The target is a DUF4440 domain-containing protein from Sphingobacteriaceae.

Target sequence: MLSFCYSLGNAKIRQETVSDQRDEILSLSEKKWKWMMDRQIDSLHVLFDENIVSRQPEIRMDKAGQLDAIKNGNIRYKHINILETDIQIVDNISTLLTKVEFNFLGRKESEIKYVTEVYKKSSNDWKLILFQISPV

Starting binder, a minibinder of 63 residues: SERTARMYRPAGGFYRQSARHWAQALRELTSIPSFDDRDKRNLLALLLRLLRRAARPARRRRR

The structures and the effects on binding described here were all computed, the latter from how a structure prediction model scored each interface, and none was measured.

The first mutant carried a single mutation, isoleucine 32 to asparagine, in the loop between the binder's two helices. In the starting design, which served as the first template, Ile32 packed against the target's Asn51 and Ile129. The mutation was predicted to enhance affinity, and the mutant became the new template. Asn32 still lay against Ile129, and its side chain now hydrogen-bonded to the backbone of Asn51. Nearby, the binder's Ser34 gained a hydrogen bond to the target's Asp49. A likely reason is that a polar side chain suited this loop position, beside a polar stretch of the target, better than a purely greasy one.

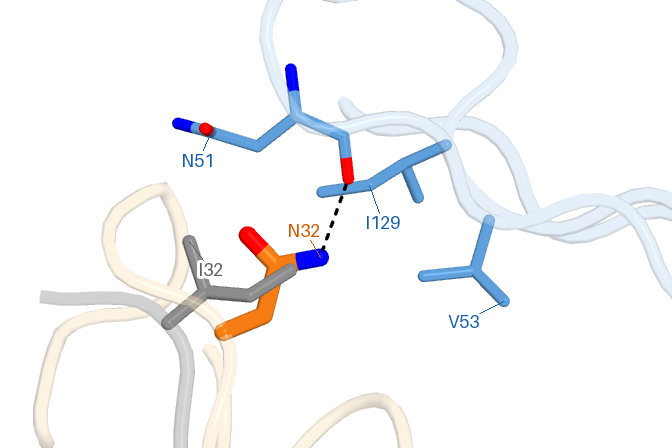
Close-up of isoleucine 32 to asparagine, with the old side chain in gray, the new one in orange and the target's Asn51, Val53 and Ile129 in blue. The close-ups each come from a single predicted structure, whose polar contacts are dashed; only those that persist from model to model count as bonds in the text.

The next mutant changed serine 18 to aspartate, in helix 1. In the template, Ser18 made only marginal contact with the target's Leu97. The mutation was predicted to leave affinity about unchanged, so the template stayed as it was. Asp18 made no lasting contact with the target. Small rearrangements occurred elsewhere: the binder's Trp22 regained contact with Leu97, while its Glu28 no longer packed on Arg55. A side chain that hardly met the target before or after the change probably had little influence on the score.

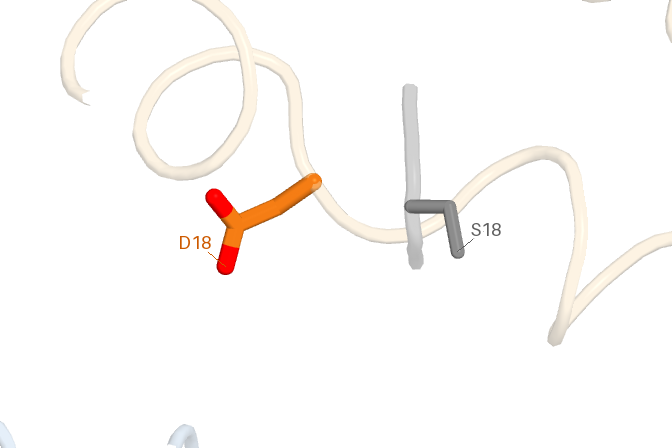
Close-up of serine 18 to aspartate, with the old binder laid onto the new pose; no target residue is close enough to be drawn.

Three mutations came together in the following mutant: glutamine 24 to asparagine in helix 1, serine 34 to tryptophan in the loop, and arginine 49 to threonine in helix 2. In the template, Gln24 packed on the target's Arg55. Ser34 hydrogen-bonded to Asp49 and Asn51, and its backbone bonded to Lys120. Arg49 packed on Gln88 and hydrogen-bonded to it. The combination was expected to reduce affinity greatly, and the template was kept. Asn24 lost its steady contact, Trp34 packed on Asn51 without any of the former hydrogen bonds, and Thr49 only grazed Gln88. Replacing a small polar residue with a large aromatic one may have disturbed the loop, but the three effects cannot be separated.

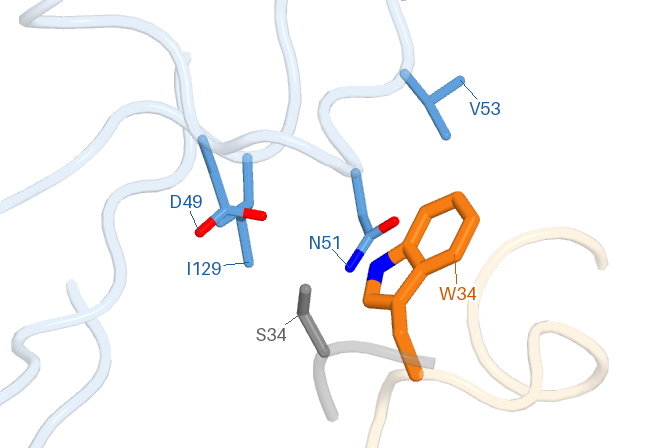
Close-up of serine 34 to tryptophan, with the target's Asp49, Asn51, Val53 and Ile129.

Another triple mutant combined tyrosine 15 to phenylalanine and leucine 29 to isoleucine in helix 1 with arginine 53 to tyrosine in helix 2. In the template, Tyr15 packed on the target's Asp86 and hydrogen-bonded to it, and Arg53 formed a salt bridge with the same aspartate. Leu29 packed on Val118, Ile129 and Leu130. This mutant was predicted to bind worse, and the template did not change. Phe15 still packed on Asp86 but without the hydrogen bond, Ile29 lost Ile129, and Tyr53 made no steady contact. Two polar or charged partners of Asp86 were therefore lost at once, which may have contributed, although no single mutation can be held responsible.

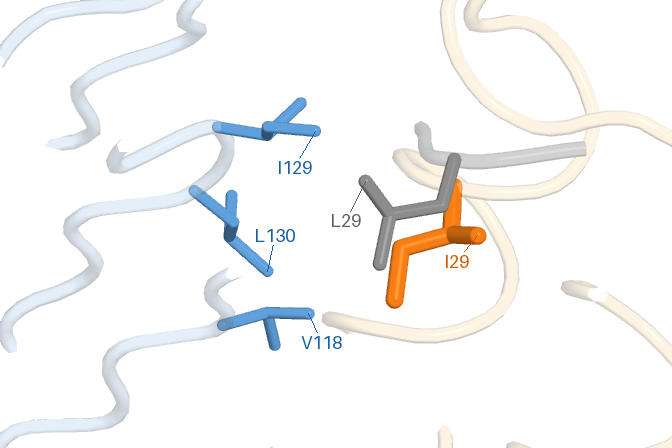
Close-up of leucine 29 to isoleucine, with the target's Val118, Ile129 and Leu130.

Arginine 49 was then changed on its own, to tyrosine. In the template this helix 2 residue packed on the target's Gln88 and hydrogen-bonded to it. Predicted affinity was essentially unaltered, and the template was retained. Tyr49 kept both the packing and the hydrogen bond, which offers a plausible explanation, since tyrosine is also large and able to hydrogen-bond. The model did lose the salt bridge between the binder's Arg53 and the target's Asp86, with no clear penalty.

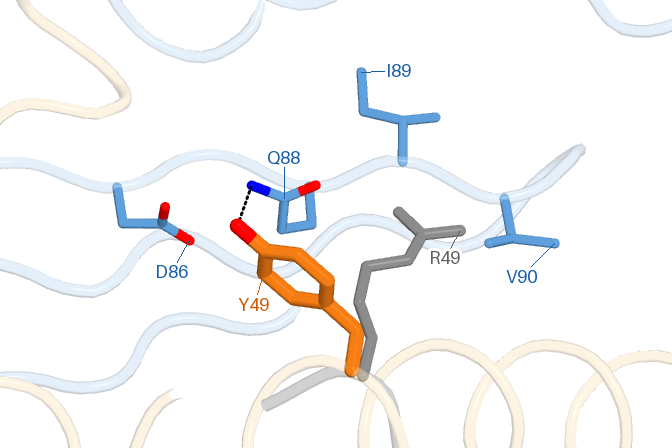
Close-up of arginine 49 to tyrosine, with the target's Asp86, Gln88, Ile89 and Val90.

The next mutation was leucine 46 to alanine, also in helix 2. Leu46 had one of the broadest footprints in the template, packing on the target's Gln88, Ile89, Val90, Ile93, Ser94 and Thr95. Even so, the mutant was predicted to bind about as well as the template, which was not replaced. Ala46 touched only Gln88, as expected for a much smaller side chain. Two neighboring binder residues extended their contacts, Leu43 to Val118 and Leu50 to Asp86 and Thr95, and this may have made up for part of the lost packing.

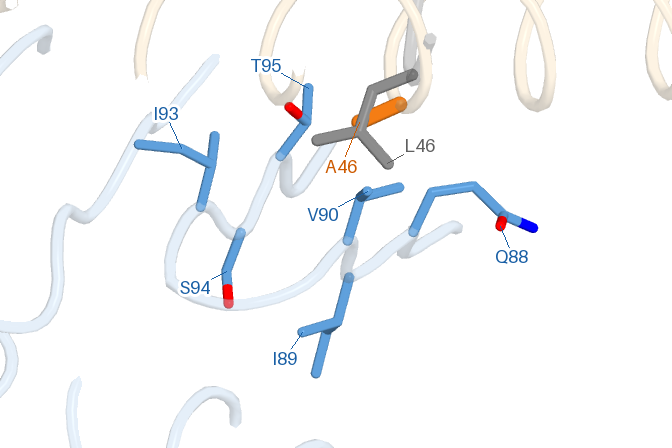
Close-up of leucine 46 to alanine, with the target's Gln88, Ile89, Val90, Ile93, Ser94 and Thr95.

Three helix 1 residues changed in the next mutant: glycine 13 to leucine, phenylalanine 14 to leucine, and glutamine 17 to valine. In the template, Gly13 scarcely met the target's Tyr114, whereas Phe14 packed on Asp86, Leu97, Lys99 and Tyr114. Gln17 lay against Tyr114 and Val136. Together the mutations were expected to make no real difference to affinity, and the template stood. Leu13 took over much of the surface, packing on Glu84, Thr85, Asp86, Leu97, Thr98 and Tyr114, while Leu14 just brushed Leu97 and Val17 lost steady contact. One nonpolar side chain seems to have stood in for another, though the separate contributions remain unknown.

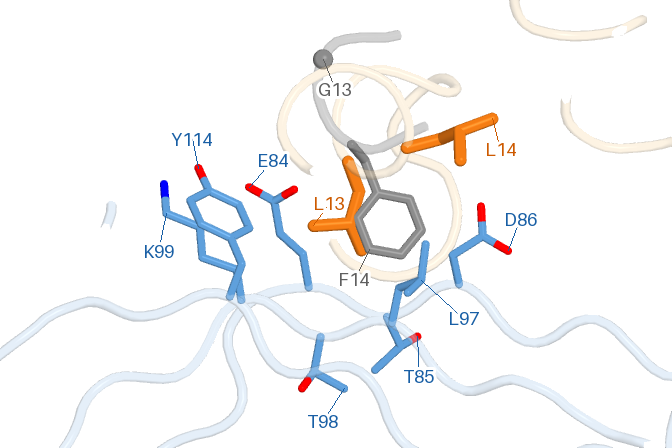
Close-up of glycine 13 to leucine and phenylalanine 14 to leucine, with the old binder laid onto the new pose and the target's Glu84, Thr85, Asp86, Leu97, Thr98, Lys99 and Tyr114.

Asparagine 42 to alanine followed as a single mutation in helix 2. In the template, Asn42 packed on the target's Val90 and Ile93 and hydrogen-bonded to Asp91 and Asn92. The mutant was predicted to bind better and became the template, now carrying Asn32 and Ala42. Ala42 kept its packing on Val90 and Ile93 but gave up both hydrogen bonds, and the binder's Asp39 also lost its hydrogen bond to Asn92. A small nonpolar side chain probably matched the two nonpolar target residues well enough to outweigh those losses.

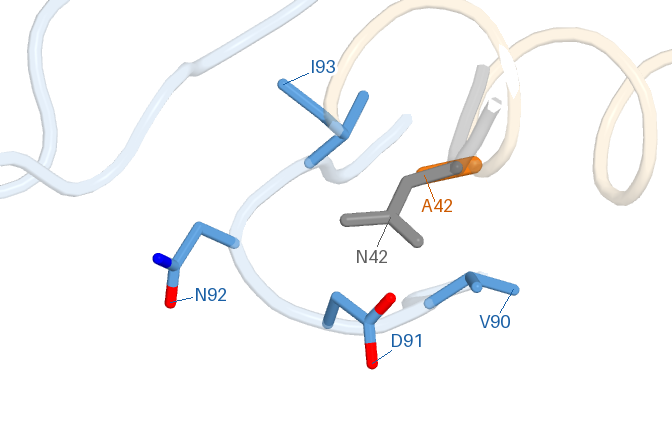
Close-up of asparagine 42 to alanine, with the target's Val90, Asp91, Asn92 and Ile93.

On that template, three mutations were combined: tryptophan 22 to leucine and glutamine 24 to arginine in helix 1, and asparagine 32 to glutamine in the loop. Trp22 had packed on the target's Thr95. Gln24 had packed on Arg55 and hydrogen-bonded to it, and Asn32 had packed on Ile129 while bonding to the backbone of Asn51. The mutant was expected to show enhanced affinity, and all three mutations were carried forward. Leu22 kept Thr95, Arg24 still packed on Arg55 despite the like charge, and Gln32 moved to Val53. The binder's His21 also gained packing on Tyr114, and its Ala25 on Leu130. The contacts do not show which mutation helped; the pairing of two arginines would not by itself be expected to.

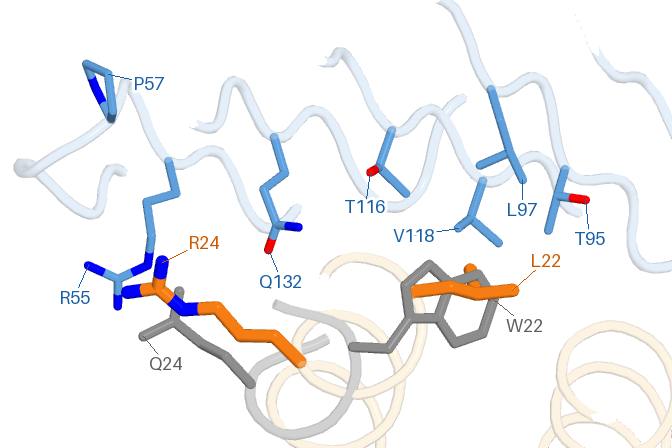
Close-up of tryptophan 22 to leucine and glutamine 24 to arginine, with the target's Arg55, Pro57, Thr95, Leu97, Thr116, Val118 and Gln132.

The next mutant placed tyrosine at three positions: phenylalanine 14 to tyrosine in helix 1, phenylalanine 35 to tyrosine in the loop, and leucine 43 to tyrosine in helix 2. In the current template, Phe14 packed on the target's Glu84, Thr85, Asp86, Leu97, Thr98, Lys99 and Tyr114. Phe35 packed on Ile129, and Leu43 on Ile93. The triple mutant was predicted to bind much worse, so the template remained. Tyr14 kept only Tyr114, and Tyr43 exchanged Ile93 for Val118. Tyr35 held on to Ile129 and gained a hydrogen bond to Asp49. Adding polar hydroxyl groups to nonpolar contact positions was probably unfavorable overall, but the shares of the three are not known.

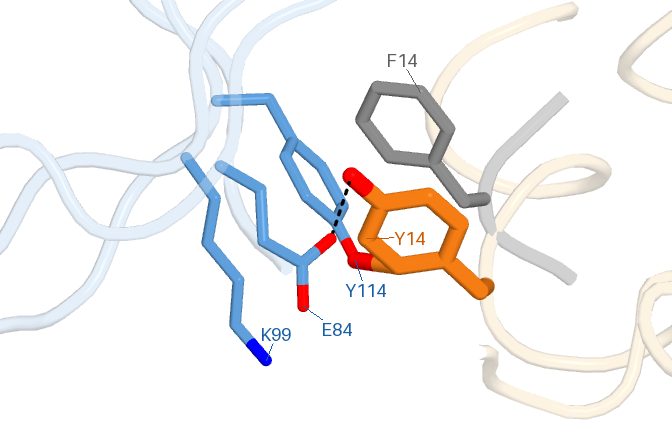
Close-up of phenylalanine 14 to tyrosine, with the old binder laid onto the new pose and the target's Glu84, Lys99 and Tyr114.

Histidine 21 to glycine in helix 1 was then combined with leucine 50 to phenylalanine and alanine 55 to glutamate in helix 2. His21 had packed on the target's Tyr114 and Ser134, with a backbone hydrogen bond to Gln132. Leu50 had packed on Leu97, and Ala55 had no steady contact. This mutant was expected to have reduced affinity, and the template was unchanged. Gly21 kept the backbone hydrogen bond but, lacking a side chain, lost the packing. Phe50 touched Asp86 as well as Leu97, and Glu55 remained clear of the target. The lost histidine packing may have mattered, but the combination leaves this open.

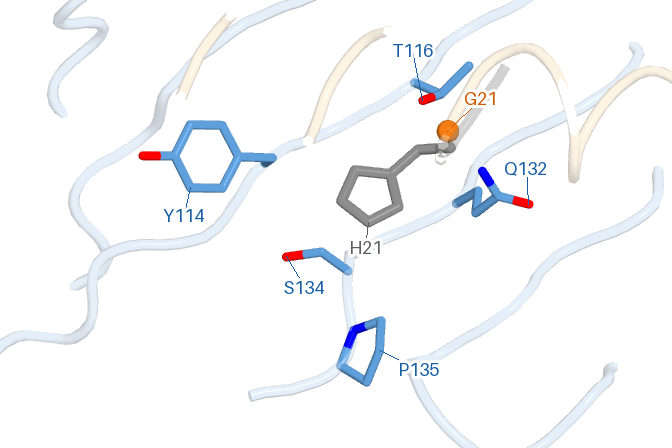
Close-up of histidine 21 to glycine, with the target's Tyr114, Thr116, Gln132, Ser134 and Pro135.

Leucine 50 to phenylalanine was next made alone. As before, Leu50 packed on the target's Leu97 in the template. A large loss of affinity was predicted, and the template was kept. Phe50 nevertheless packed on Asp86 and Gln88 in addition to Leu97, so the contacts do not account for the result. The bulkier aromatic ring may simply have fitted less well than leucine.

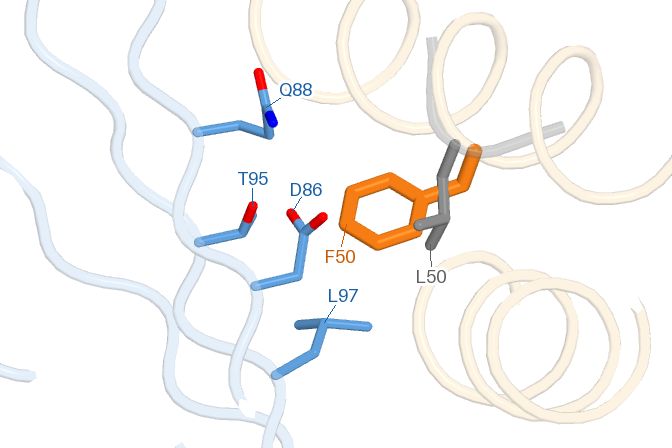
Close-up of leucine 50 to phenylalanine, with the target's Asp86, Gln88, Thr95 and Leu97.

A further triple mutant joined arginine 24 to alanine and leucine 29 to alanine in helix 1 with aspartate 39 to tyrosine in helix 2. Arg24 had packed on the target's Arg55, and Leu29 on Val118, Ile129 and Leu130. Asp39 had packed on Ile93 and Lys120 and formed a salt bridge with Lys120. The mutant was predicted to bind far worse, leaving the template in place. The model no longer settled on a reliable arrangement of the two proteins, so no new contacts can be described. Loss of leucine's nonpolar bulk and of aspartate's charge opposite a lysine are both plausible causes, neither of them isolated.

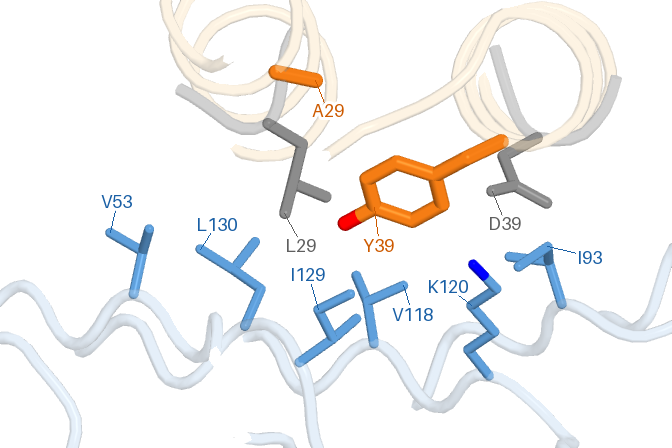
Close-up of leucine 29 to alanine and aspartate 39 to tyrosine, with the target's Val53, Ile93, Val118, Lys120, Ile129 and Leu130.

Phenylalanine 35 to tyrosine, in the loop, was also examined by itself. Phe35 packed on the target's Ile129 in the template. The mutation was expected to reduce affinity, and the template was not updated. Tyr35 still packed on Ile129 and added Lys120, but the binder's Ser34 lost its backbone hydrogen bond to Lys120, and both Glu28 and Gln32 lost their packing on Val53. The added hydroxyl was perhaps a poor match for nonpolar Ile129.

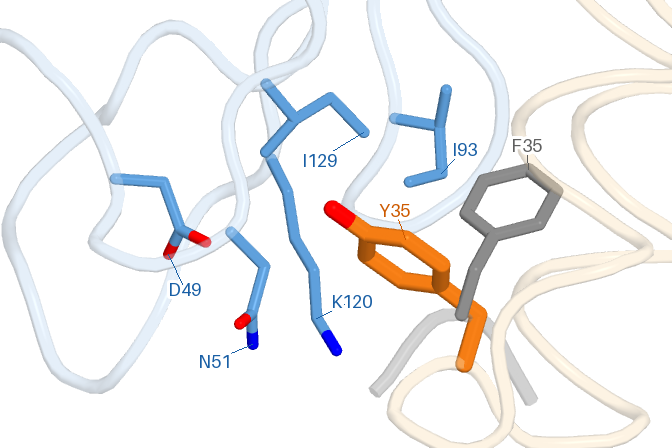
Close-up of phenylalanine 35 to tyrosine, with the target's Asp49, Asn51, Ile93, Lys120 and Ile129.

Glutamine 17 to arginine was a single mutation in helix 1, where Gln17 packed on the target's Tyr114. It was predicted to be neutral, and the template carried on unmodified. Arg17 also packed on Tyr114, while the side chain of the binder's His21 gained a hydrogen bond to the backbone of Pro135. Because both long polar side chains could lie against the same tyrosine, the exchange probably altered little.

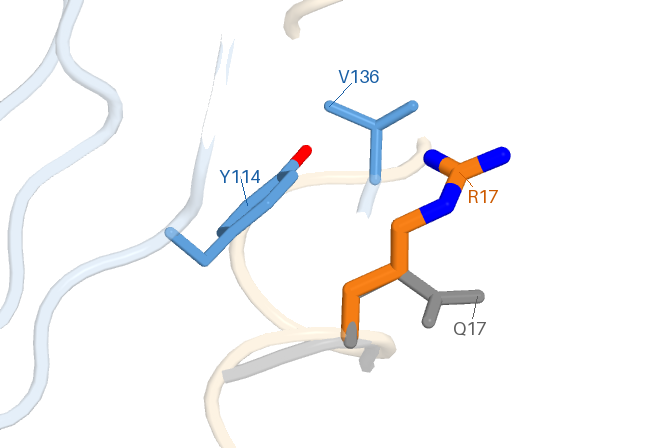
Close-up of glutamine 17 to arginine, with the target's Tyr114 and Val136.

In helix 2, arginine 38 was changed to asparagine. Arg38 made only slight contact with the target's Asp91 in the template. Affinity was predicted to stay about the same, with no change of template. Asn38 had no steady contact. The arginine's positive charge apparently contributed little, consistent with its weak hold on Asp91.

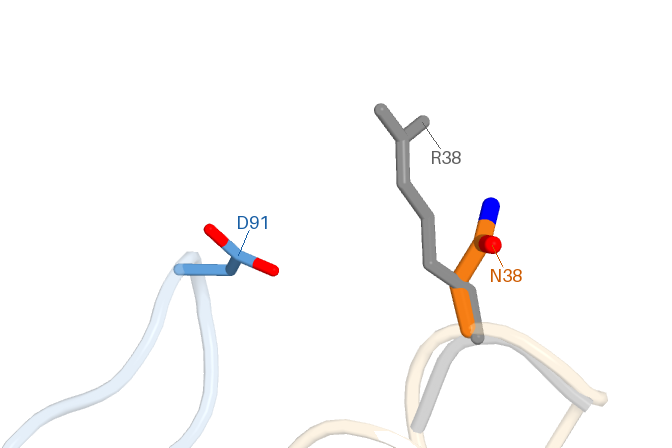
Close-up of arginine 38 to asparagine, with the target's Asp91.

Glutamine 17 to arginine then reappeared together with histidine 21 to glycine and proline 57 to alanine, the last of these beyond the binder's second helix. Gln17 had packed on the target's Tyr114; His21 had packed on Tyr114 and Ser134 and made its backbone hydrogen bond to Gln132; the binder's Pro57 had no steady contact. The mutant was predicted to match the template, which therefore held its place. Arg17 kept Tyr114, Gly21 kept only the backbone hydrogen bond, and Ala57 stayed away from the target. The binder's Arg24 gained packing on Gln132, which may have offset part of the lost histidine packing.

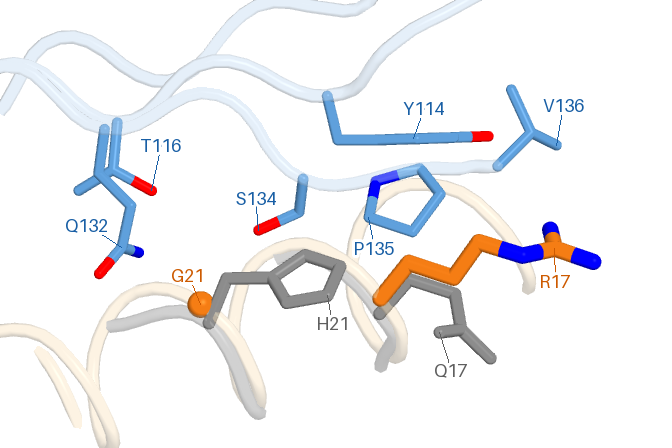
Close-up of glutamine 17 to arginine and histidine 21 to glycine, with the target's Tyr114, Thr116, Gln132, Ser134, Pro135 and Val136.

The last mutant combined phenylalanine 14 to tyrosine in helix 1, aspartate 36 to glutamate in the loop, and leucine 46 to alanine in helix 2. Phe14 and Leu46 had the broad nonpolar footprints already described, and Asp36 barely reached the target's Lys120. The combination was predicted to bind much worse, and the template was left standing. The binder shifted on the target. Tyr14 packed on Leu97 and Tyr114 and hydrogen-bonded to Thr116, Ala46 retained only Gln88, and Glu36 had no steady contact. Reduced nonpolar packing at both ends of the interface is a reasonable explanation, but the mutations were not separated.

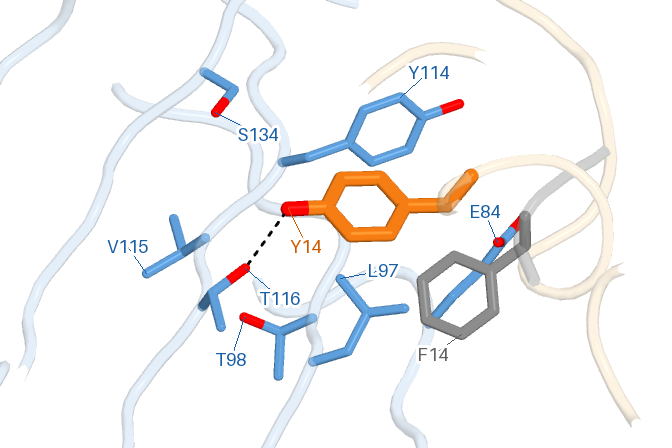
Close-up of phenylalanine 14 to tyrosine, with the target's Glu84, Leu97, Thr98, Tyr114, Val115, Thr116 and Ser134.

The best design overall was therefore the template in use since the triple mutation at positions 22, 24 and 32. It differed from the starting binder by tryptophan 22 to leucine, glutamine 24 to arginine, isoleucine 32 to glutamine and asparagine 42 to alanine, and was predicted to bind far better than that binder.

Final binder: SERTARMYRPAGGFYRQSARHLARALRELTSQPSFDDRDKRALLALLLRLLRRAARPARRRRR

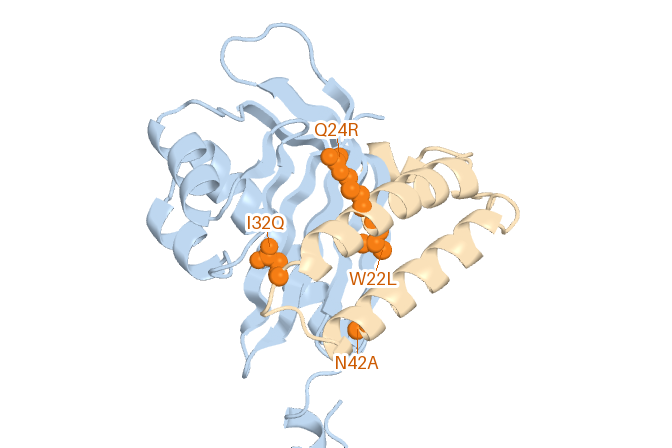
The whole final complex, with the target in pale blue, the binder in pale orange and the side chains that differ from the start as orange spheres.

For this target, the predictions favored a nonpolar core with polar and charged contacts around it. Leucine was clearly preferred to phenylalanine at position 50, against the target's Leu97, and phenylalanine to tyrosine at position 35, against Ile129. Phe14 and Leu29 also appeared to belong to this core, but their replacements were tested only in combinations; at position 14, leucine was tolerated when Leu13 was added. Leu46 made wide contact, yet alanine alone cost little there. A small nonpolar residue was favored at position 42, beside Val90 and Ile93, and a polar one at position 32 in the loop.

Around the core, the model paired the binder's Glu28 with Arg55 and Arg60, Asp39 with Lys120, and Arg53 with Asp86. Keeping these opposite charges seems prudent, although Glu28 was never changed and the others were replaced only in combinations. Positions 17, 18, 38 and 49 accepted single changes with little predicted effect. The predictions advised against phenylalanine at 50 and tyrosine at 35, and gave reason for caution, without isolating a cause, about tyrosine at 14 and tryptophan at 34.